Engineer: The target is a bacterial HAD-IIIA family hydrolase: MHPLCPDLYCRSLSELDFSILARQGRVHICLDLDNTIALRESFEPAEGVPESLDRARREGHVQAFCLVSNIIWGRHRRQRLEHFSRILGIPHFYGALLWNRKPSPRPFREAMRMMGSEPRTTAIVGDQIFTDVAGGKKLGLYTVLVQPLGPDHWTTFWSGRRRQESAILESSGMRLHPKDPPPPDPHP

The starting minibinder is: MSEEQREEYIEEMQDELDELEEAAELFPGHPEYFIKLFEIYYKGFKRYGSERGAERAERLIEKVERR

Structure prediction before any mutation:
């Protein structure tokens, strides 16, 4: 198993079964923003995300969420993160700046402090192995990779990172879970 | 890569430089970090074919070096 292979690989955040994480004791969840909750620069969560997070909390699978987003700098990027905190009902968030950005473990340490959690009860859900999964593994977090909702940042696209991620998943035999998309939820 | 996508990335890089220029002024004790970061933008602009962007990145590097 490649050391950067995630513990779980899902098509999207809205398709993630949080009871899987809860059975692993992972009830404190760090959530990436860009390409995980929403398209980059969007102020609208992806379809199904708010309902999925609400259901996970209502059903007792998640005790707390924390948003953990790499931002470059500036009020607009912080305001966007605060907007998602408000509309998703997630009071904990960390905007990682400059040298403190993921895969640095600092954002995840701060997230755990805010949630009152420890590594063995905490998971990270994000779309990038080299930031979200790598940062989480430095602290022993449970790591969940999702497929990106949309286009990558120019550095990710230029660097060929997605090809490297595919190679890691393939060499480790990591498969999507669930293999087939779940049926539509009959009860919102 | 389509021409439209290339132009969108160039615009994204320019917007990001606006923010990073501000950050560099606020953290003058980290010149090596910002020089290395602006060098990435220089290479990005050259790769995506923006000479104007590459010149901007060079000027930002020079500004940091003079401090």
């Amino acid at each position: 198993m490649h050391p950067l292979c995630p513990d779980l690989y899902c098509r999207s955040l809205s398709e993630l079964d949080f009871s899987i994480l809860a059975r692993q004791g992972r009830v404190h969840i760090c959530l990436d923003l860009d390409n995980t909750i929403a398209l980059r620069e969007s102020f609208e969560p992806a379809e199904g995300v708010p309902e999925s997070l609400d259901r996970a909390r209502r059903e007792g699978h998640v005790q707390a969420f924390c948003l953990v987003s790499n931002i470059i700098w500036g009020r607009h990027r912080r305001q966007r993160l605060e907007h998602f905190s408000r509309i998703l009902g997630i009071p904990h968030f960390y905007g990682a700046l400059l040298w403190n950005r993921k895969p640095s473990p600092r954002p995840f340490r701060e997230a755990m402090r805010m949630m009152g959690s420890e590594p063995r009860t905490t998971a990270i859900v994000g779309d990038q192995i080299f930031t979200d999964v790598a940062g989480g593994k430095k602290l022993g977090l449970y790591t969940v990779l999702v497929q990106p909702l949309g286009p990558d940042h120019w550095t990710t696209f230029w660097s060929g990172r997605r090809r490297q991620e595919s190679a890691i998943l393939e060499s480790s035999g990591m498969r999507l879970h669930p293999k087939d998309p779940p049926p539509p939820d009959p009860h919102p | 890569m389509s021409e439209e996508q290339r132009e969108e990335y160039i615009e994204e890089m320019q917007d990001e430089l606006d923010e990073l220029e501000e950050a560099a002024e606020l953290f003058p004790g980290h010149p090596e970090y910002f020089i290395k970061l602006f060098e990435i933008y220089y290479k990005g602009f050259k790769r995506y074919g923006s000479e104007r962007g590459a010149e901007r990145a060079e000027r930002l590097i020079e500004k940091v070096e003079r401090r």

Analyst: All structures here are computed, and every statement about binding is a prediction drawn from a modeled interface, not a measurement.

Engineer: The first trial is E19I, in the binder's first helix. E19 lies against target W73 and R77 and forms a salt bridge with that arginine. What happens?

Analyst: Computed binding goes down sharply, so the starting design remains the parent. The variant cannot be placed reliably on the target. Isoleucine has no charge to pair with R77, which probably accounts for part of the loss.

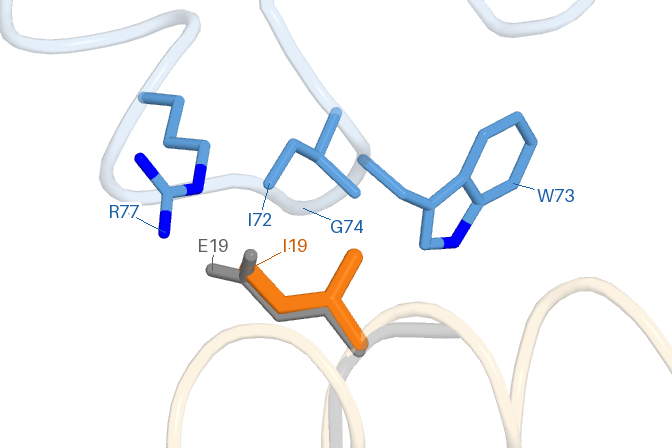
E19I overlaid on the parent's pose near target I72, W73, G74 and R77, with the old side chain gray, the new one orange and target residues blue. These views use one predicted model apiece and draw its polar contacts as dashes; the description keeps to bonds found in a majority of the models.

Engineer: Binder E16, a turn earlier, touches target I72 and H153 and hydrogen-bonds to H153 and W154. What does E16A do?

Analyst: It is expected to reduce affinity greatly, and the bound position becomes uncertain. Alanine's short side chain cannot form hydrogen bonds, so the edit likely removes a polar anchor along with its packing.

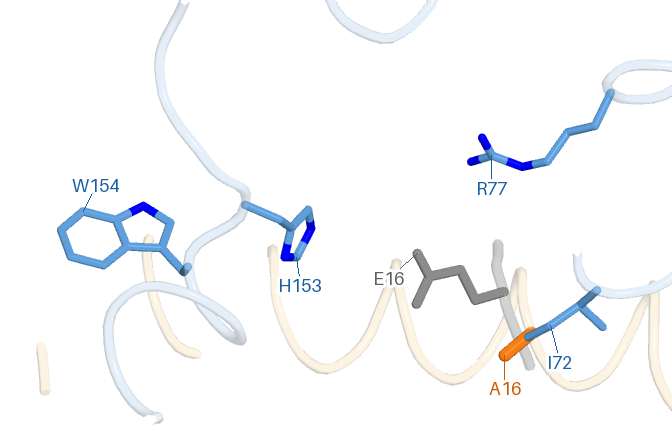
E16A shown with target I72, R77, H153 and W154.

Engineer: What about A23I? This first-helix alanine sits against target W73 and L98.

Analyst: Computed binding goes down. Isoleucine touches the same residues, but binder F27 loses contact with W73. The branched side chain may crowd a spot where alanine lets its neighbors come close.

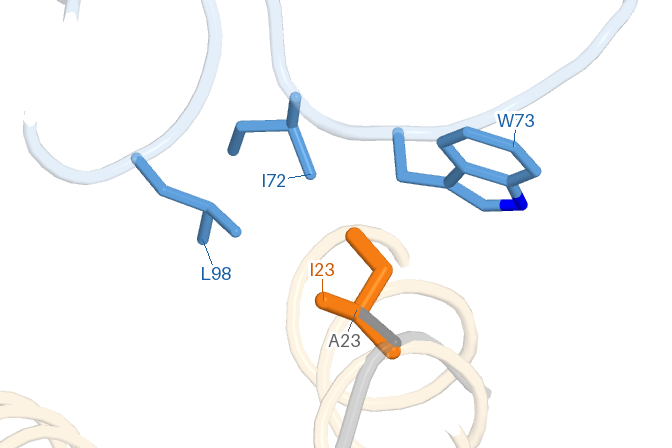
A23I beside target I72, W73 and L98.

Engineer: In the binder's second helix, Y41 rests against target W154. How does Y41K fare?

Analyst: There is a large drop in computed binding, with no dependable placement of the binder. Lysine exchanges a broad ring for a flexible, charged chain, presumably a poorer neighbor for this tryptophan.

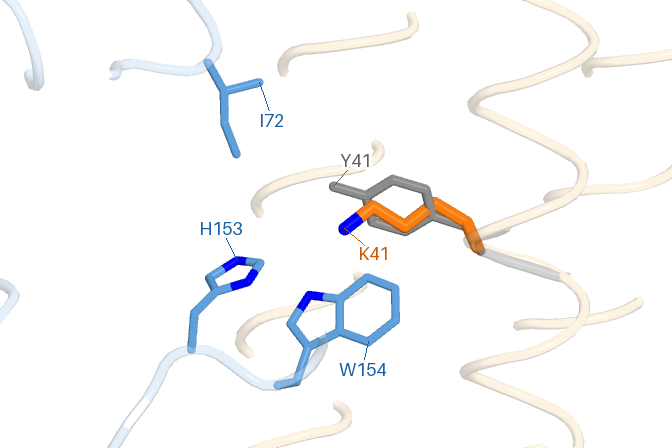
Y41K overlaid on the parent's pose near target I72, H153 and W154.

Engineer: Binder F34, in the same helix, meets L98 and W99 on a target loop. What follows from F34L?

Analyst: The edit is expected to reduce affinity. Leucine makes no consistent contact with the target. It is still hydrophobic, so the missing property is probably the reach or flat face of the phenyl ring.

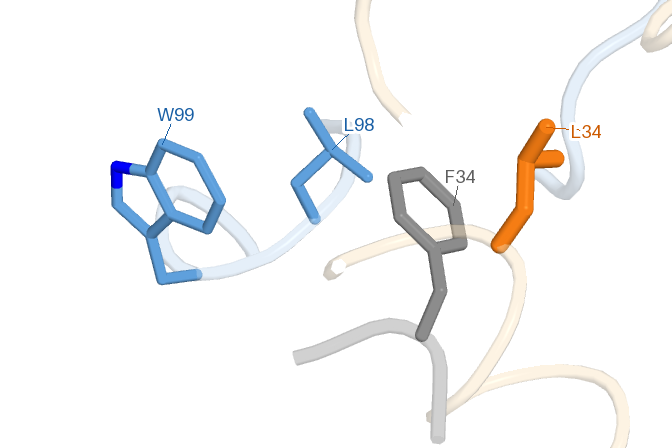
F34L with target L98 and W99.

Engineer: Next is E12L, in the first helix. Binder E12 forms a salt bridge with target R40 and touches W154, but also lies near the like charge of target E41.

Analyst: Computed binding goes down. Leucine keeps the W154 contact, but the salt bridge is gone, and binder Y48 loses its hydrogen bond to the W154 backbone. Pairing with R40 seems to be worth more than relief from the nearby repulsion.

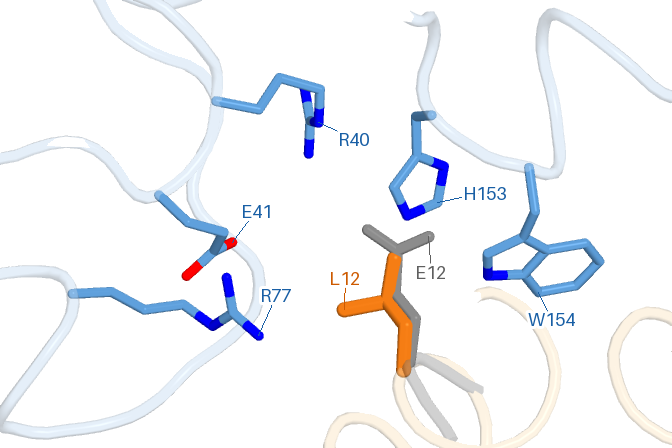
E12L among target R40, E41, R77, H153 and W154.

Engineer: Binder L26, late in the first helix, leans on target W73. And L26M?

Analyst: Computed binding is essentially unchanged, and the parent keeps leucine. Methionine also touches W73, suggesting that either nonpolar side chain can cover this part of the ring.

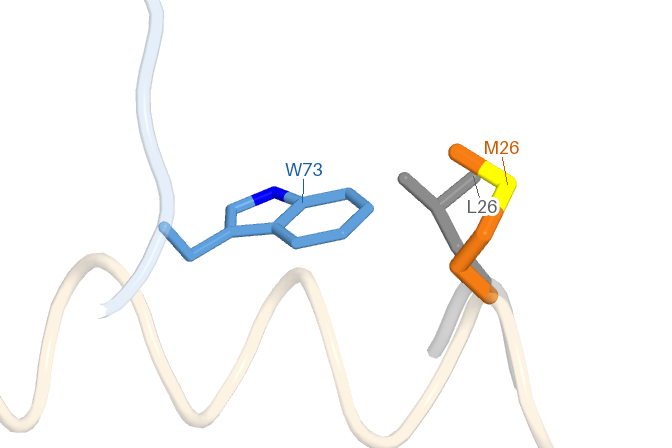
L26M next to target W73.

Engineer: In the loop between the binder's helices, F27 contacts target W73, L98 and W99. What does F27K bring?

Analyst: It is expected to reduce affinity. Lysine still reaches W73 but no longer meets L98 or W99. A narrow chain with a charged tip probably cannot span these hydrophobic residues as phenylalanine does.

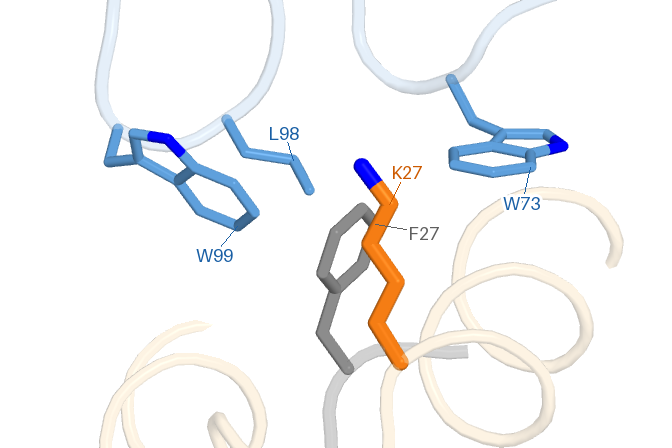
F27K with target W73, L98 and W99.

Engineer: Back at binder E19, with its W73 contact and salt bridge to target R77, what does E19V do?

Analyst: Computed binding goes down, though less than with isoleucine. Valine touches target I72 and W73 but leaves R77. Binder Y9 also loses contact with target H153, binder I40 with W154, and binder Y48 loses its hydrogen bond to the W154 backbone. Nonpolar packing apparently cannot replace the charge pair, although the contacts don't explain why isoleucine fares worse.

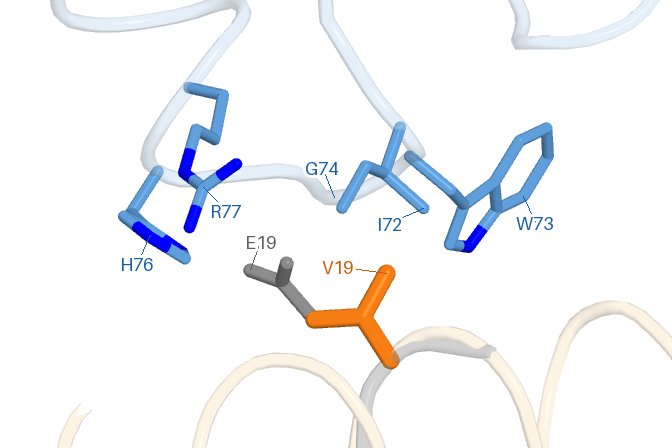
E19V near target I72, W73, G74, H76 and R77.

Engineer: Binder M13, in the first helix, lies against target W154. How about M13Y?

Analyst: Computed binding falls steeply, and the model finds no trustworthy arrangement for the complex. One possibility is that a rigid, bulky ring cannot fit where flexible methionine molds itself to the tryptophan.

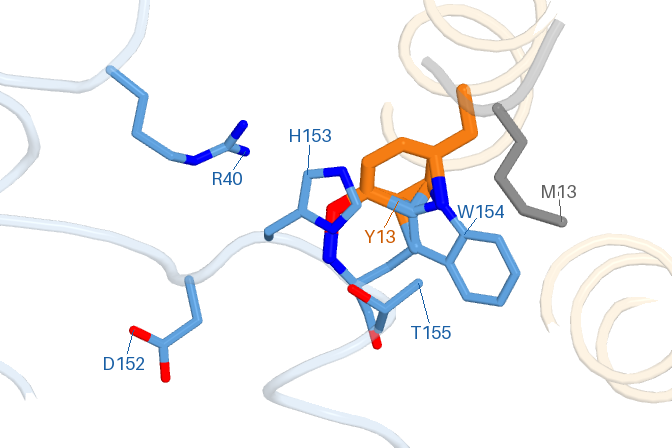
M13Y with target R40, D152, H153, W154 and T155.

Engineer: Binder R47, toward the end of the second helix, touches target W158. What comes of R47Y?

Analyst: It is expected to enhance affinity, and this variant becomes the parent. Tyrosine keeps the W158 contact, while binder Y48 gains contacts with target F157 and W158. Binder Y33 gains a hydrogen bond to the target's W99 backbone, though binder I40 loses contact with W154. An uncharged ring may suit this aromatic patch better and help its neighbor settle there.

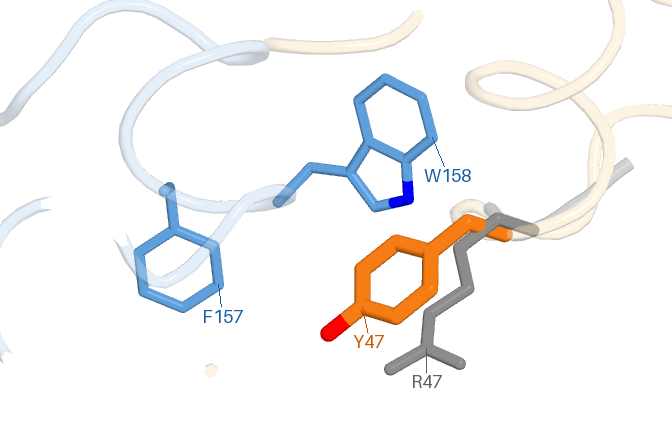
R47Y beside target F157 and W158.

Engineer: On that parent, the next edit is L20R. This first-helix leucine contacts target I72.

Analyst: Computed binding goes down. Arginine still touches I72, and binder I40 moves from target W158 to W154. Binder A23 loses target L98, and binder Y33 loses its hydrogen bond to the W99 backbone. A long, charged side chain in this nonpolar spot seems to unsettle the surrounding fit.

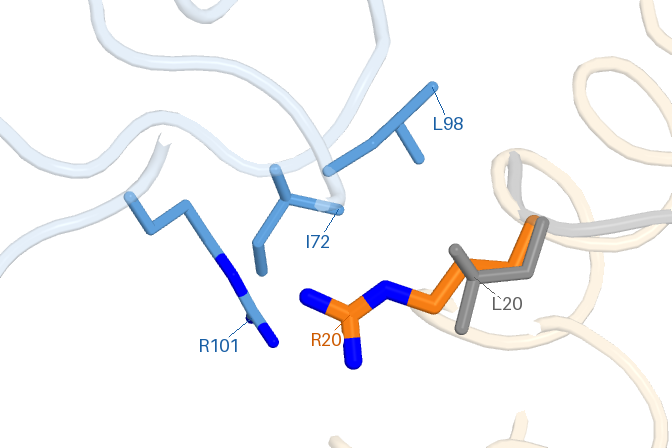
L20R with target I72, L98 and R101.

Engineer: Binder L37, in the second helix, only grazes target R101. What is the result of L37Y?

Analyst: The edit is expected to reduce affinity. Tyrosine contacts target L98 and hydrogen-bonds to its backbone, and binder L20 now reaches L98 too. However, binder A23 and F27 lose L98, and binder H30 loses target W99. The larger ring appears to make its contacts at the expense of existing ones.

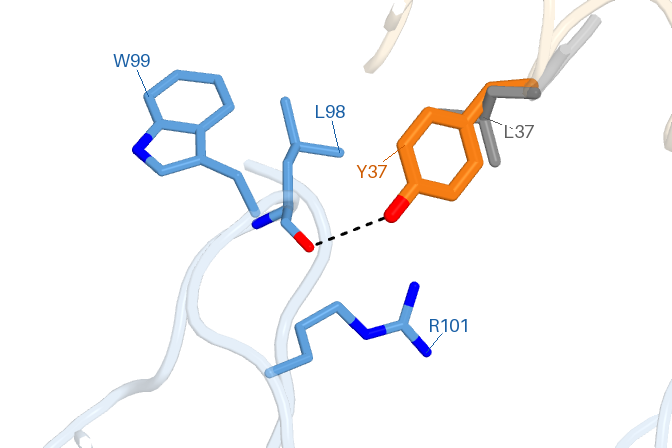
L37Y near target L98, W99 and R101.

Engineer: What about A23K, at the binder alanine that sits against target W73 and L98?

Analyst: Computed binding goes down by a wide margin, and the binder's position can no longer be predicted with confidence. Taken with A23I, this suggests there is little spare room here, and burying a charge probably adds to the cost.

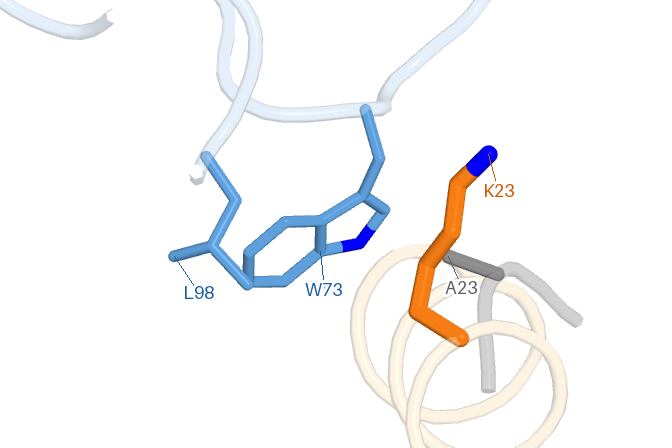
A23K beside target W73 and L98.

Engineer: In the parent, second-helix Y48 touches target W154, F157 and W158 and hydrogen-bonds to the backbone at W154 and W158. How does Y48F fare?

Analyst: Computed binding goes up, so Y48F joins R47Y in the parent. Phenylalanine stays against W154 and F157 but gives up the hydrogen bonds and the W158 contact, and binder Y9 loses target H153. The contacts alone don't explain the gain. Perhaps the hydroxyl cost more to strip of water than its hydrogen bonds returned.

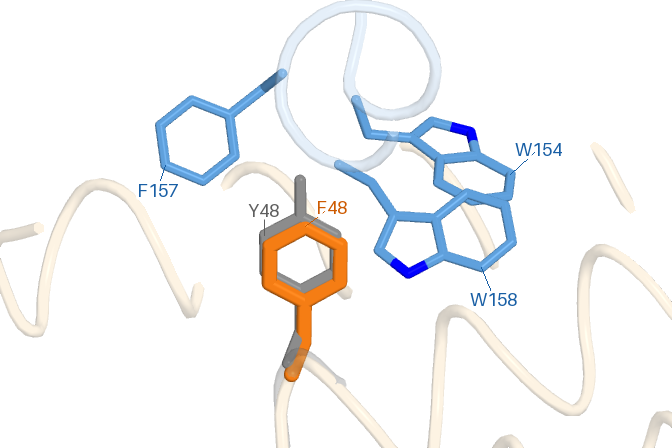
Y48F with target W154, F157 and W158.

Engineer: Binder K43, also in the second helix, lies along target W158. What does K43Q do?

Analyst: Expected affinity stays about level, and lysine remains in the parent. Glutamine touches W158 as well, so the contact probably depends more on the side chain's carbon stem than on a positive charge.

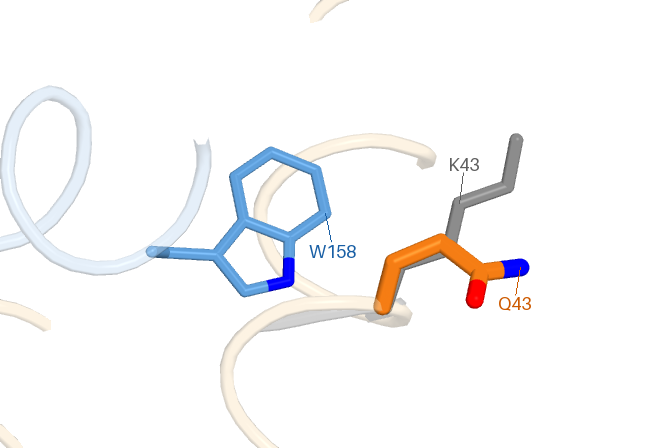
K43Q next to target W158.

Engineer: And E19D, at the binder glutamate that touches target W73 and pairs with R77?

Analyst: Computed binding holds roughly steady, so the parent keeps glutamate. The shorter aspartate no longer lies against R77, but it preserves the salt bridge and the W73 contact. Set beside the isoleucine and valine results, this points to negative charge mattering more than length.

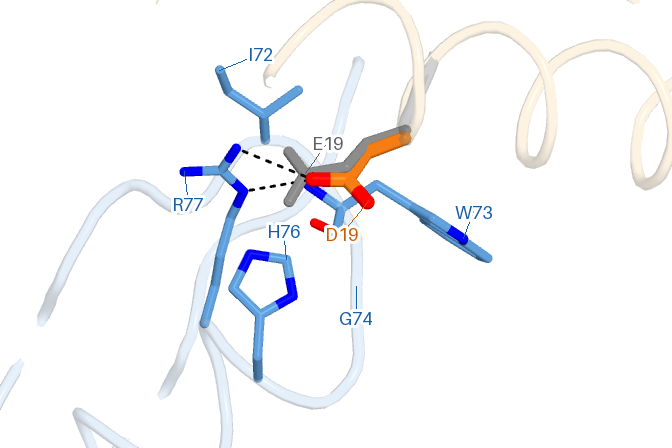
E19D near target I72, W73, G74, H76 and R77.

Engineer: Which design comes out best overall?

Analyst: The one carrying R47Y/Y48F. Its computed binding is far above the starting design's, and its interface is predicted with confidence. Its sequence is: MSEEQREEYIEEMQDELDELEEAAELFPGHPEYFIKLFEIYYKGFKYFGSERGAERAERLIEKVERR

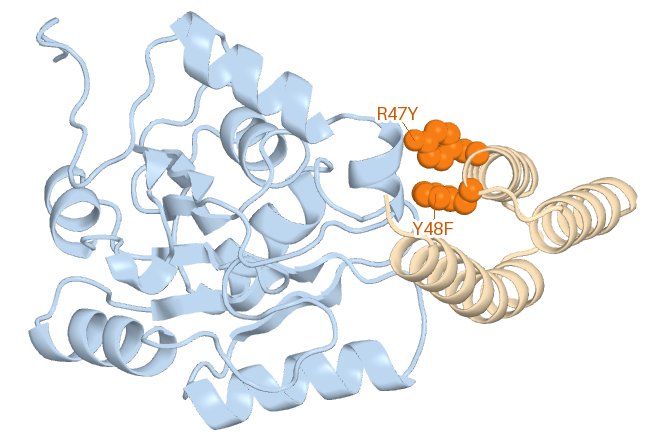
The whole final complex, with the target pale blue, the binder pale orange and the side chains that differ from the start as orange spheres.

Engineer: What does this target want from a binder?

Analyst: The predictions favor close nonpolar cover for its tryptophans, supported by well-placed acidic residues. Around target W154, F157 and W158, they favor flexible methionine at binder position 13 and aromatic rings at 41, 47 and 48, with phenylalanine preferred to tyrosine at 48. Around target I72, W73, L98 and W99, they favor leucine at binder position 20, a small alanine at 23, and phenylalanine at 27 and 34.

The favored polar anchors are binder E12 against target R40, binder E16 hydrogen-bonding to target H153 and W154, and either acid at binder position 19 against target R77. There is some latitude at binder position 26, which accepts methionine, and at 43, which accepts glutamine.

The predictions argue against replacing those acids with nonpolar residues, putting positive charges at binder positions 20, 23, 27 or 41, shrinking 34, or adding bulk at 13, 23 or 37. A new contact is unlikely to help if making it displaces the packing around it.